# Fitting a Minibinder to Enamine Deaminase RidA

How can a small protein cover a surface where nonpolar patches lie among charged side chains and exposed backbone? Burying carbon generally helps, but a polar group stripped of water needs a new partner. This site on the enamine deaminase RidA from Alphaproteobacteria poses that problem to a 69-residue minibinder.

Target sequence: MTDRKITEIRCAEAPPPGGHYAQAVLHGDTLYISGQLGVTKDTPDADTVPIADQMAFALGNIAAIGRVVGAGVDDIVRCTVYVADIAHWDEANRAYAAFFGAHRPARSIVPCGPLHFGALIEIDAVVAVSA

Starting binder: MKIPTFPVNDDEILRVLQQSSEGINRYTFVFRDKDNDPSRAFFFSVILTPDEYKELIDFFYEEGIIKKE

This is the structural model for those sequences.
């Protein structure tokens, strides 16, 4: 009896999971990517790393994970951007826009309080995967 | 994570973010304004060995893309 269509996706280029979760799961034609922090656990004084750098790191991880299933950045259909403080909203929005350019995933920016390791941002994503 | 910074010109810098996992080094190159304004930031990520990373940085110096510190 093998009725499941949920596949764990693992990308060696991105940080391994730090808890009880997969980096990403594929269900049908949709890839669900777990939250990617803007820094690593080894980043000293992470809250001093500018949002531009943290966004690049987090979105770079998301892109790397998507590539495992053949998806590109233009296949990202939704992002949720967690910011440690609402004061980061404008800067996060501008860094996000610089990354995506003409592509505009569905999006929320959520002020959430302190993130792990002192990160200022964390991003999860939903990706369309072509057959 | 170590984040070396290289001057590009009077107003811009390159920041390089390295993540190493399972023997794989992924480098995220972020070209942006010195004042941390992200609106004109451009970045990309690439897997490189340490030797390949050194060669790429040397190439950026040779081509004048980044300048000596």
């Amino acid at each position: 009896m093998t009725d499941r269509k949920i596949t764990e996706i693992r990308c060696a280029e991105a940080p391994p999971p730090g808890g009880h979760y997969a980096q990403a799961v594929l269900h049908g034609d949709t890839l669900y990517i777990s939250g990617q922090l803007g820094v690593t656990k080894d980043t000293p004084d992470a809250d001093t790393v500018p949002i531009a750098d943290q966004m690049a790191f987090a979105l770079g991880n998301i892109a790397a994970i998507g590539r495992v299933v053949g998806a590109g950045v233009d296949d990202i259909v939704r992002c949720t951007v967690y910011v440690a403080d609402i004061a980061h909203w404008d800067e996060a929005n501008r860094a996000y826009a610089a990354f995506f350019g003409a592509h505009r995933p569905a999006r929320s920016i959520v002020p959430c309080g302190p993130l792990h390791f002192g990160a200022l941002i964390e991003i999860d994503a939903v990706v369309a995967v072509s057959a | 994570m170590k984040i070396p910074t290289f001057p590009v010109n009077d107003d811009e810098i390159l920041r390089v973010l390295q993540q190493s996992s399972e023997g794989i080094n992924r480098y995220t190159f972020v070209f942006r304004d010195k004042d941390n304004d992200p609106s004109r930031a451009f970045f990309f990520s690439v897997i490189l060995t340490p030797d390949e990373y050194k060669e790429l940085i040397d190439f950026f110096y040779e081509e004048g893309i980044i300048k000596k510190e």

Nothing here is measured in an experiment: all structures and effects on binding are computed predictions. Each mutant is made from, and compared with, the template, meaning the best design so far.

## A41M

What happens when binder loop residue Ala41 becomes methionine? The change is predicted to boost binding. Alanine only grazes target Ala98, whereas methionine rests against the target's helical Ala52, Ala95 and Ala98, probably filling space above their small side chains. This mutant becomes the template.

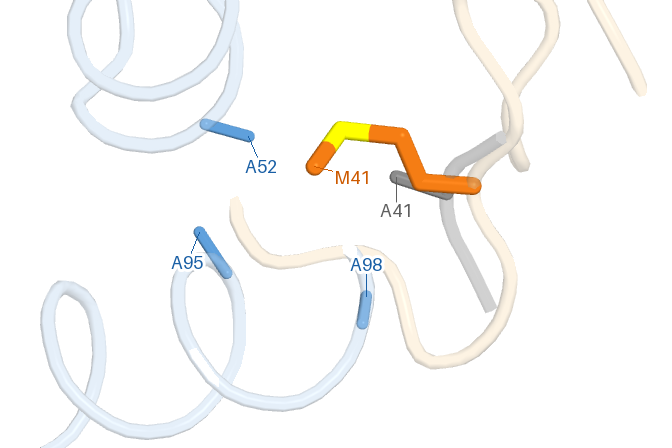
A41M beside target Ala52, Ala95 and Ala98, with the old side chain gray, the new one orange and target residues blue. These views use one predicted model apiece and draw its polar contacts as dashes; a bond that most other predictions lack is treated as absent in the text.

## R26Q

Can glutamine replace Arg26 on the binder's third strand? Predicted affinity decreases, so arginine stays. Glutamine keeps hydrogen bonds to target Asn61 and the Glu13 backbone but loses the packing against both, suggesting that arginine's length matters. Binder Met1 and Leu17 also lose contacts.

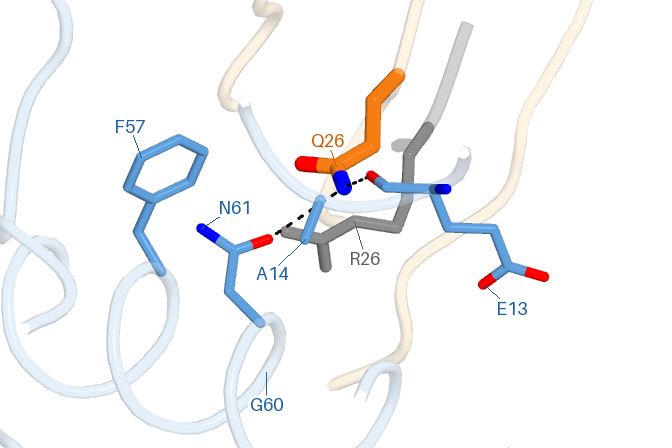
R26Q near target Glu13 and Asn61.

## Q19H and S21N

What do histidine at 19 and asparagine at 21 do on the binder's second strand? Together they are expected to enhance affinity, and both are kept. His19 trades glutamine's hydrogen bond to the target's Glu13 backbone for contact with Ala14, retaining Pro15 and Phe57. Asn21 hydrogen-bonds to the backbone of target Ala12, which serine only brushes. Either change could be responsible.

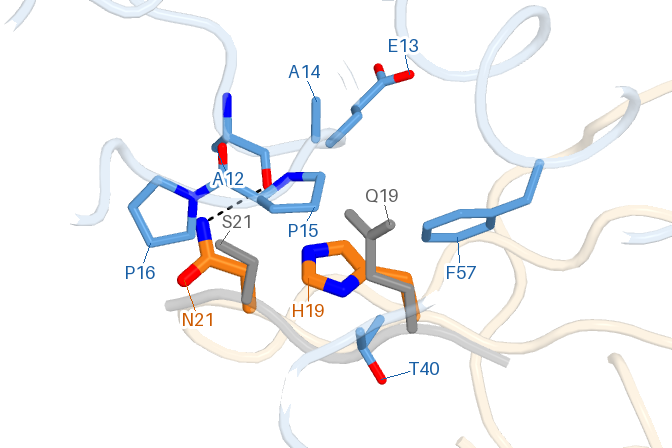
Q19H and S21N beside target Ala12 through Pro16 and Phe57.

## R32F

How does phenylalanine fare in place of the binder's third-strand Arg32? It is computed to be strongly unfavorable and is dropped. The ring meets target Ala52 but gives up the salt bridge to Asp53, plausibly a poor exchange beside an acidic group.

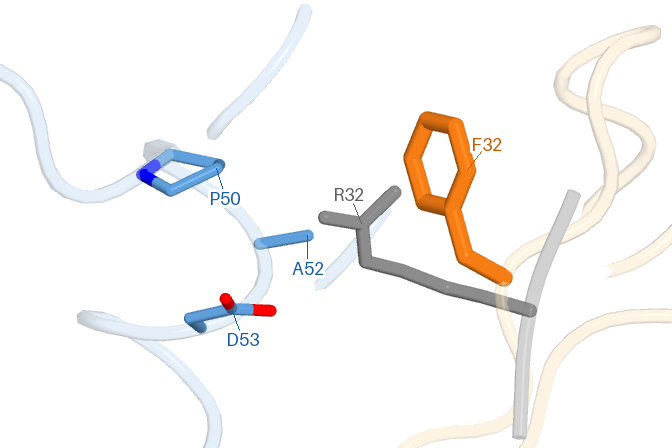
R32F near target Pro50, Ala52 and Asp53.

## P38A, F43Y and I47A

What if the binder's loop Pro38 and fourth-strand Ile47 become alanines while Phe43, also on that strand, becomes tyrosine? The mutant is predicted to bind far worse. The alanines lose packing against target Ala52 and Glu13, respectively, and tyrosine keeps target Phe99 but loses Ala56. These effects cannot be separated, and the template stands.

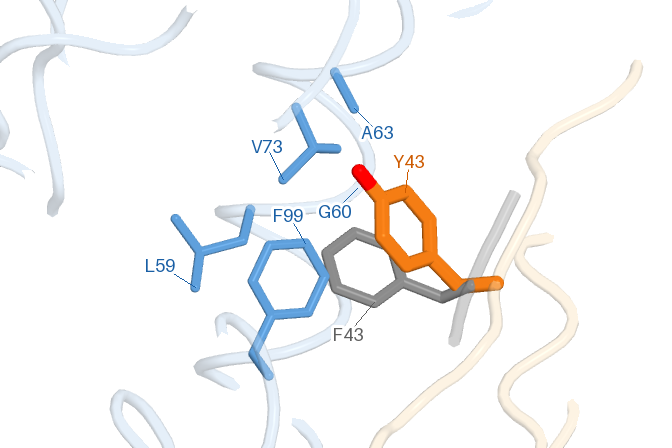
F43Y near target Leu59, Gly60 and Phe99, with the old binder laid onto the new pose.

## T28K

What does lysine do in place of Thr28 on the binder's third strand? It is expected to reduce affinity sharply, so threonine remains. Threonine sits against target Ala56, where a long, charged chain may not fit, although the mutant yields no reliable structure to check.

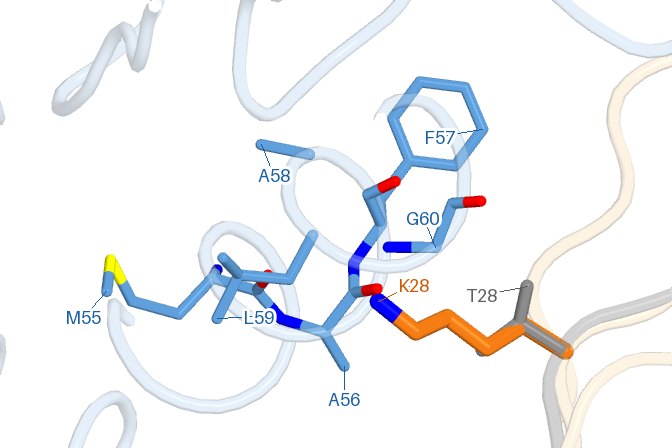
T28K near target Ala56 and Phe57, with the mutant laid onto the template's pose.

## P7K, R15S and R40K

What follows from lysines at binder positions 7 (first strand) and 40 (a loop), plus serine at 15 (second strand)? Predicted affinity increases, and all three enter the template. Ser15 replaces a salt bridge to target Asp53 with a hydrogen bond, while positions 7 and 40 have no steady target contact before or after. Binder Arg32 also loses its bridge to Asp53, but binder Asn36 and Pro38 engage target Glu91 and Arg94, respectively. The contacts single out no cause.

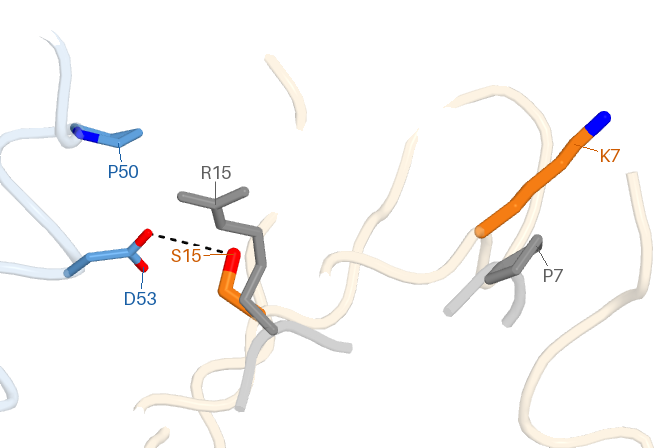
R15S and P7K, shown with target Pro50 and Asp53.

## D11R, H19L and M41I

How does the binder respond to leucine at 19, with arginine at 11 and isoleucine at 41 in its loops? The set is predicted to diminish binding greatly and is discarded. Leu19 keeps histidine's partners, and position 11 stays off the interface. Ile41 loses target Ala52 and Ala95, and binder Met1 slips off target Val39 and Thr40; either loss may contribute.

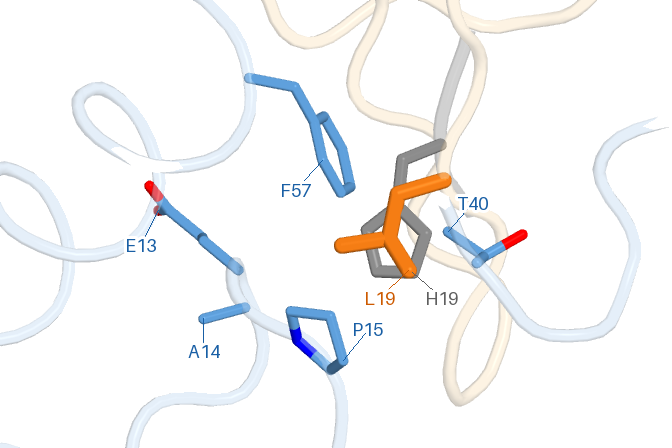
H19L beside target Ala14, Pro15 and Phe57.

## S15G, I24R and F43W

What about glycine at 15, arginine at 24 and tryptophan at 43, across the binder's strands? Predicted affinity decreases steeply, and none is kept. The original residues meet target Asp53, Ala12 and the Ala56–Phe99 patch, respectively. A lost hydrogen bond or crowding could be responsible, but the mutant cannot be placed reliably.

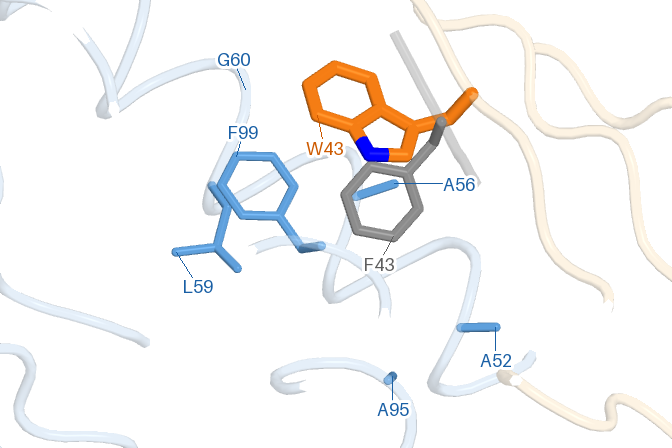
F43W near target Ala56, Leu59 and Phe99.

## H19M, P38L and I47A

Where do methionine at 19, leucine at 38 and alanine at 47 take the binder? It is predicted to bind much worse, leaving the template unchanged. Met19 adds target Glu13 and Thr40, Leu38 adds target Ala52 and Ala95, and Ala47 still touches target Glu13. These local contacts do not explain the drop, though binder Met1 again loses packing against target Val39 and Thr40.

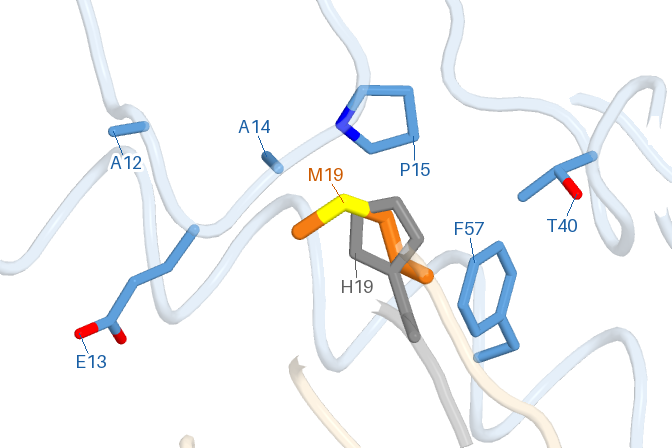
H19M among target Glu13, Pro15, Thr40 and Phe57.

## E22L, R26E and D35E

What if binder Arg26 becomes glutamate, while loop residues Glu22 and Asp35 become leucine and glutamate? The combination is computed to be highly unfavorable and is set aside. No dependable structure emerges, but Leu22 cannot keep the salt bridge to target Arg10, and Glu26 may repel target Glu13. Binder Asp35 only skims target Arg94 in the template.

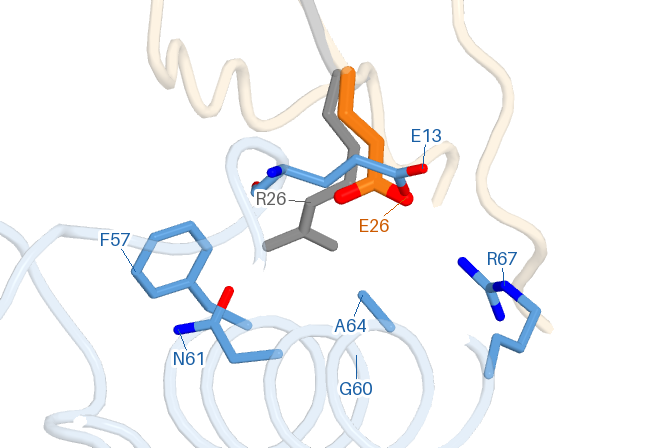
R26E near target Glu13 and Asn61, with the mutant laid onto the template's pose.

## R32Q

Can glutamine stand in for binder Arg32? The change is expected to reduce affinity greatly, so arginine is retained. In this template it lies only loosely against target Pro50, Ala52 and Asp53, and the mutant's placement is uncertain, so contacts offer no explanation. Longer-range attraction to Asp53 is one possibility.

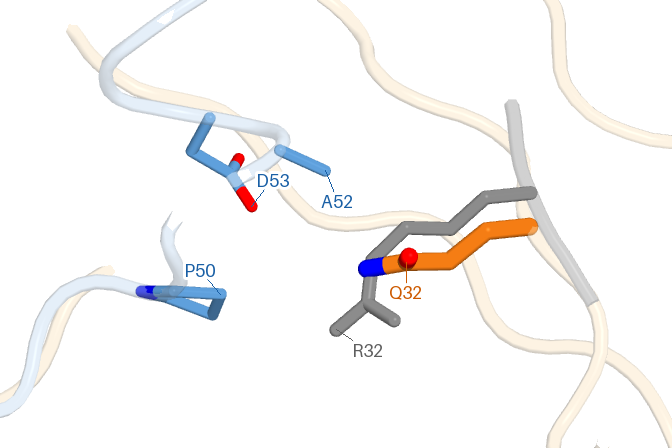
R32Q beside target Pro50, Ala52 and Asp53.

## N21W and R32Q

And if that glutamine comes with tryptophan at binder position 21? Predicted affinity again decreases sharply, and neither is adopted. Trp21 keeps the bond to the target's Ala12 backbone, adds one to Ala14, and covers Glu13 through Pro16 and Phe57. Gln32 just brushes target Ala52, and binder Met1 shifts. Since R32Q is costly alone, it may mask whatever tryptophan does.

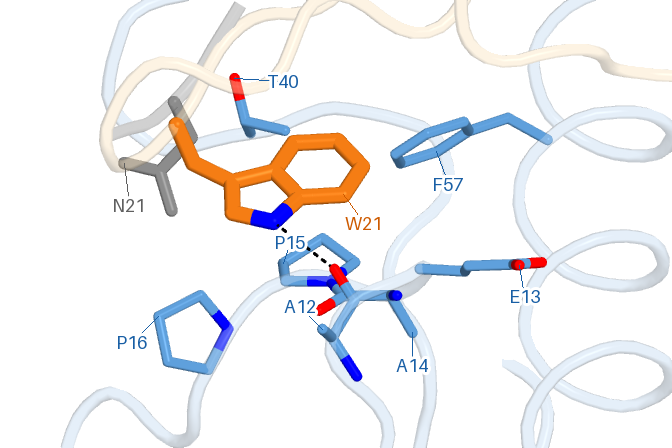
N21W beside target Ala12 through Pro16 and Phe57, with the old binder laid onto the new pose.

## H19F

What comes of exchanging binder His19 for phenylalanine? This is predicted to boost binding, and the mutant becomes the template. The ring keeps target Ala14, Pro15 and Phe57 and also reaches Glu13 and Thr40. A larger, nonpolar face probably suits the proline and phenylalanine rings there.

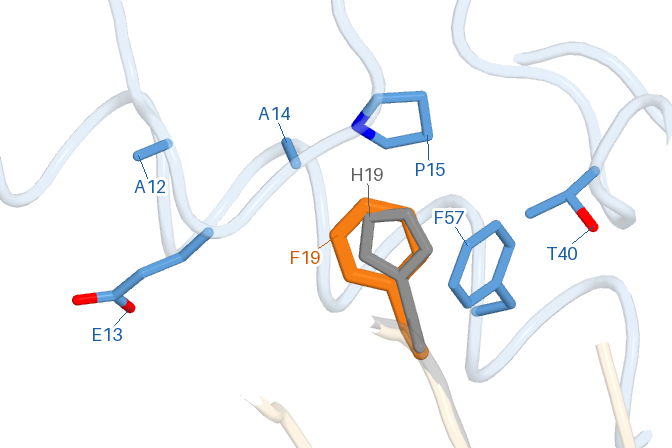
H19F among target Glu13, Ala14, Pro15, Thr40 and Phe57.

## M1V

Does valine serve in place of Met1 at the binder's N-terminus? The mutant is predicted to bind far worse, so methionine stays. Valine still touches target Thr40 and Phe57 but loses Val39 and the hydrogen bonding to Asp42. Methionine's longer chain may help seat the binder's backbone along this target loop.

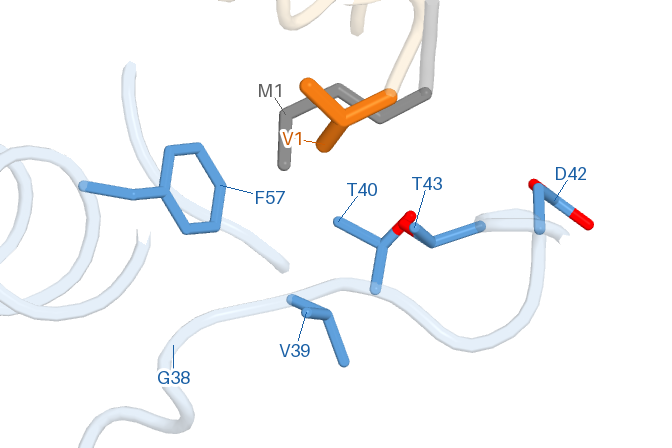
M1V beside target Val39, Thr40, Asp42 and Phe57.

## R26F

How does phenylalanine compare with arginine at binder position 26? It is computed to be strongly unfavorable and is not kept. The ring lies against target Ala12 and Glu13 but cannot hydrogen-bond to Asn61 or the Glu13 backbone, probably leaving them unsatisfied. Binder Ile24 also loses target Ala12.

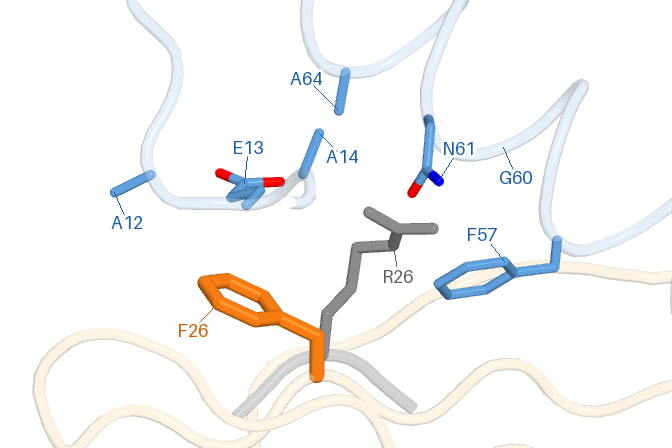
R26F near target Ala12, Glu13 and Asn61.

## F19H, V30N and M41W

What results from restoring binder His19, with asparagine at third-strand position 30 and tryptophan at 41? The trio is predicted to diminish binding greatly, and the template stands. With no trustworthy structure, the reasons are tentative: histidine reverses a favorable change, asparagine adds polarity where valine grazes target Ala52, Asp53 and Ala56, and tryptophan may overfill methionine's alanine patch.

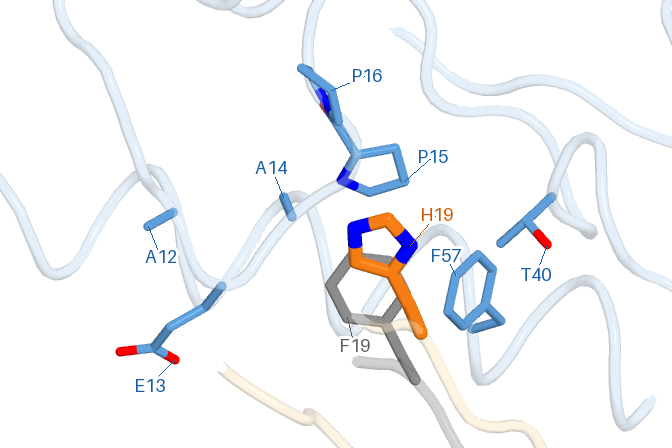
F19H near target Ala14, Pro15 and Phe57.

## What this target wants from a binder

The best design overall is the H19F mutant, which differs from the start by P7K, R15S, Q19F, S21N, R40K and A41M and is predicted to bind far better.

Final binder: MKIPTFKVNDDEILSVLQFSNEGINRYTFVFRDKDNDPSKMFFFSVILTPDEYKELIDFFYEEGIIKKE

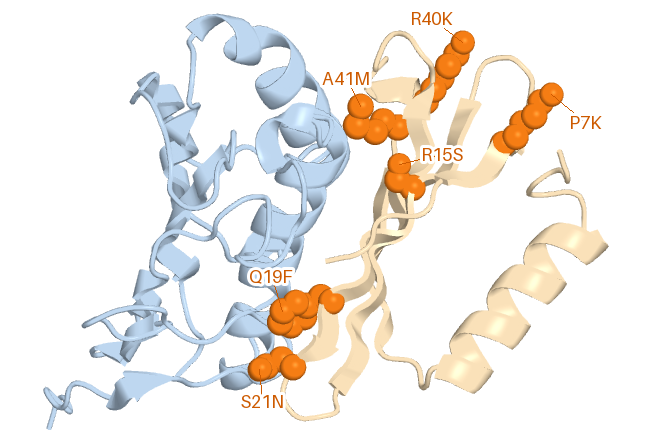
The final complex, with the target pale blue, the binder pale orange and side chains that differ from the start as orange spheres.

The predictions favor nonpolar side chains matched to each patch: binder Met1 along target Val39 and Thr40, binder Phe19 against target Pro15 and Phe57, and binder Met41 over target Ala52, Ala95 and Ala98. Binder Phe43 covers target Ala56 and Phe99, though it is never changed alone.

They also favor arginine at binder position 26, bonding to target Asn61 and the Glu13 backbone, and at 32, near target Asp53. The binder's small polar Ser15 and Asn21 appear to suit target Asp53 and the Ala12 backbone, on evidence from combined changes only.

The predictions argue against valine at binder position 1, lysine at 28, and glutamine or phenylalanine in place of either arginine. They also caution against judging by contact alone, since even a lightly touching residue can be costly to replace.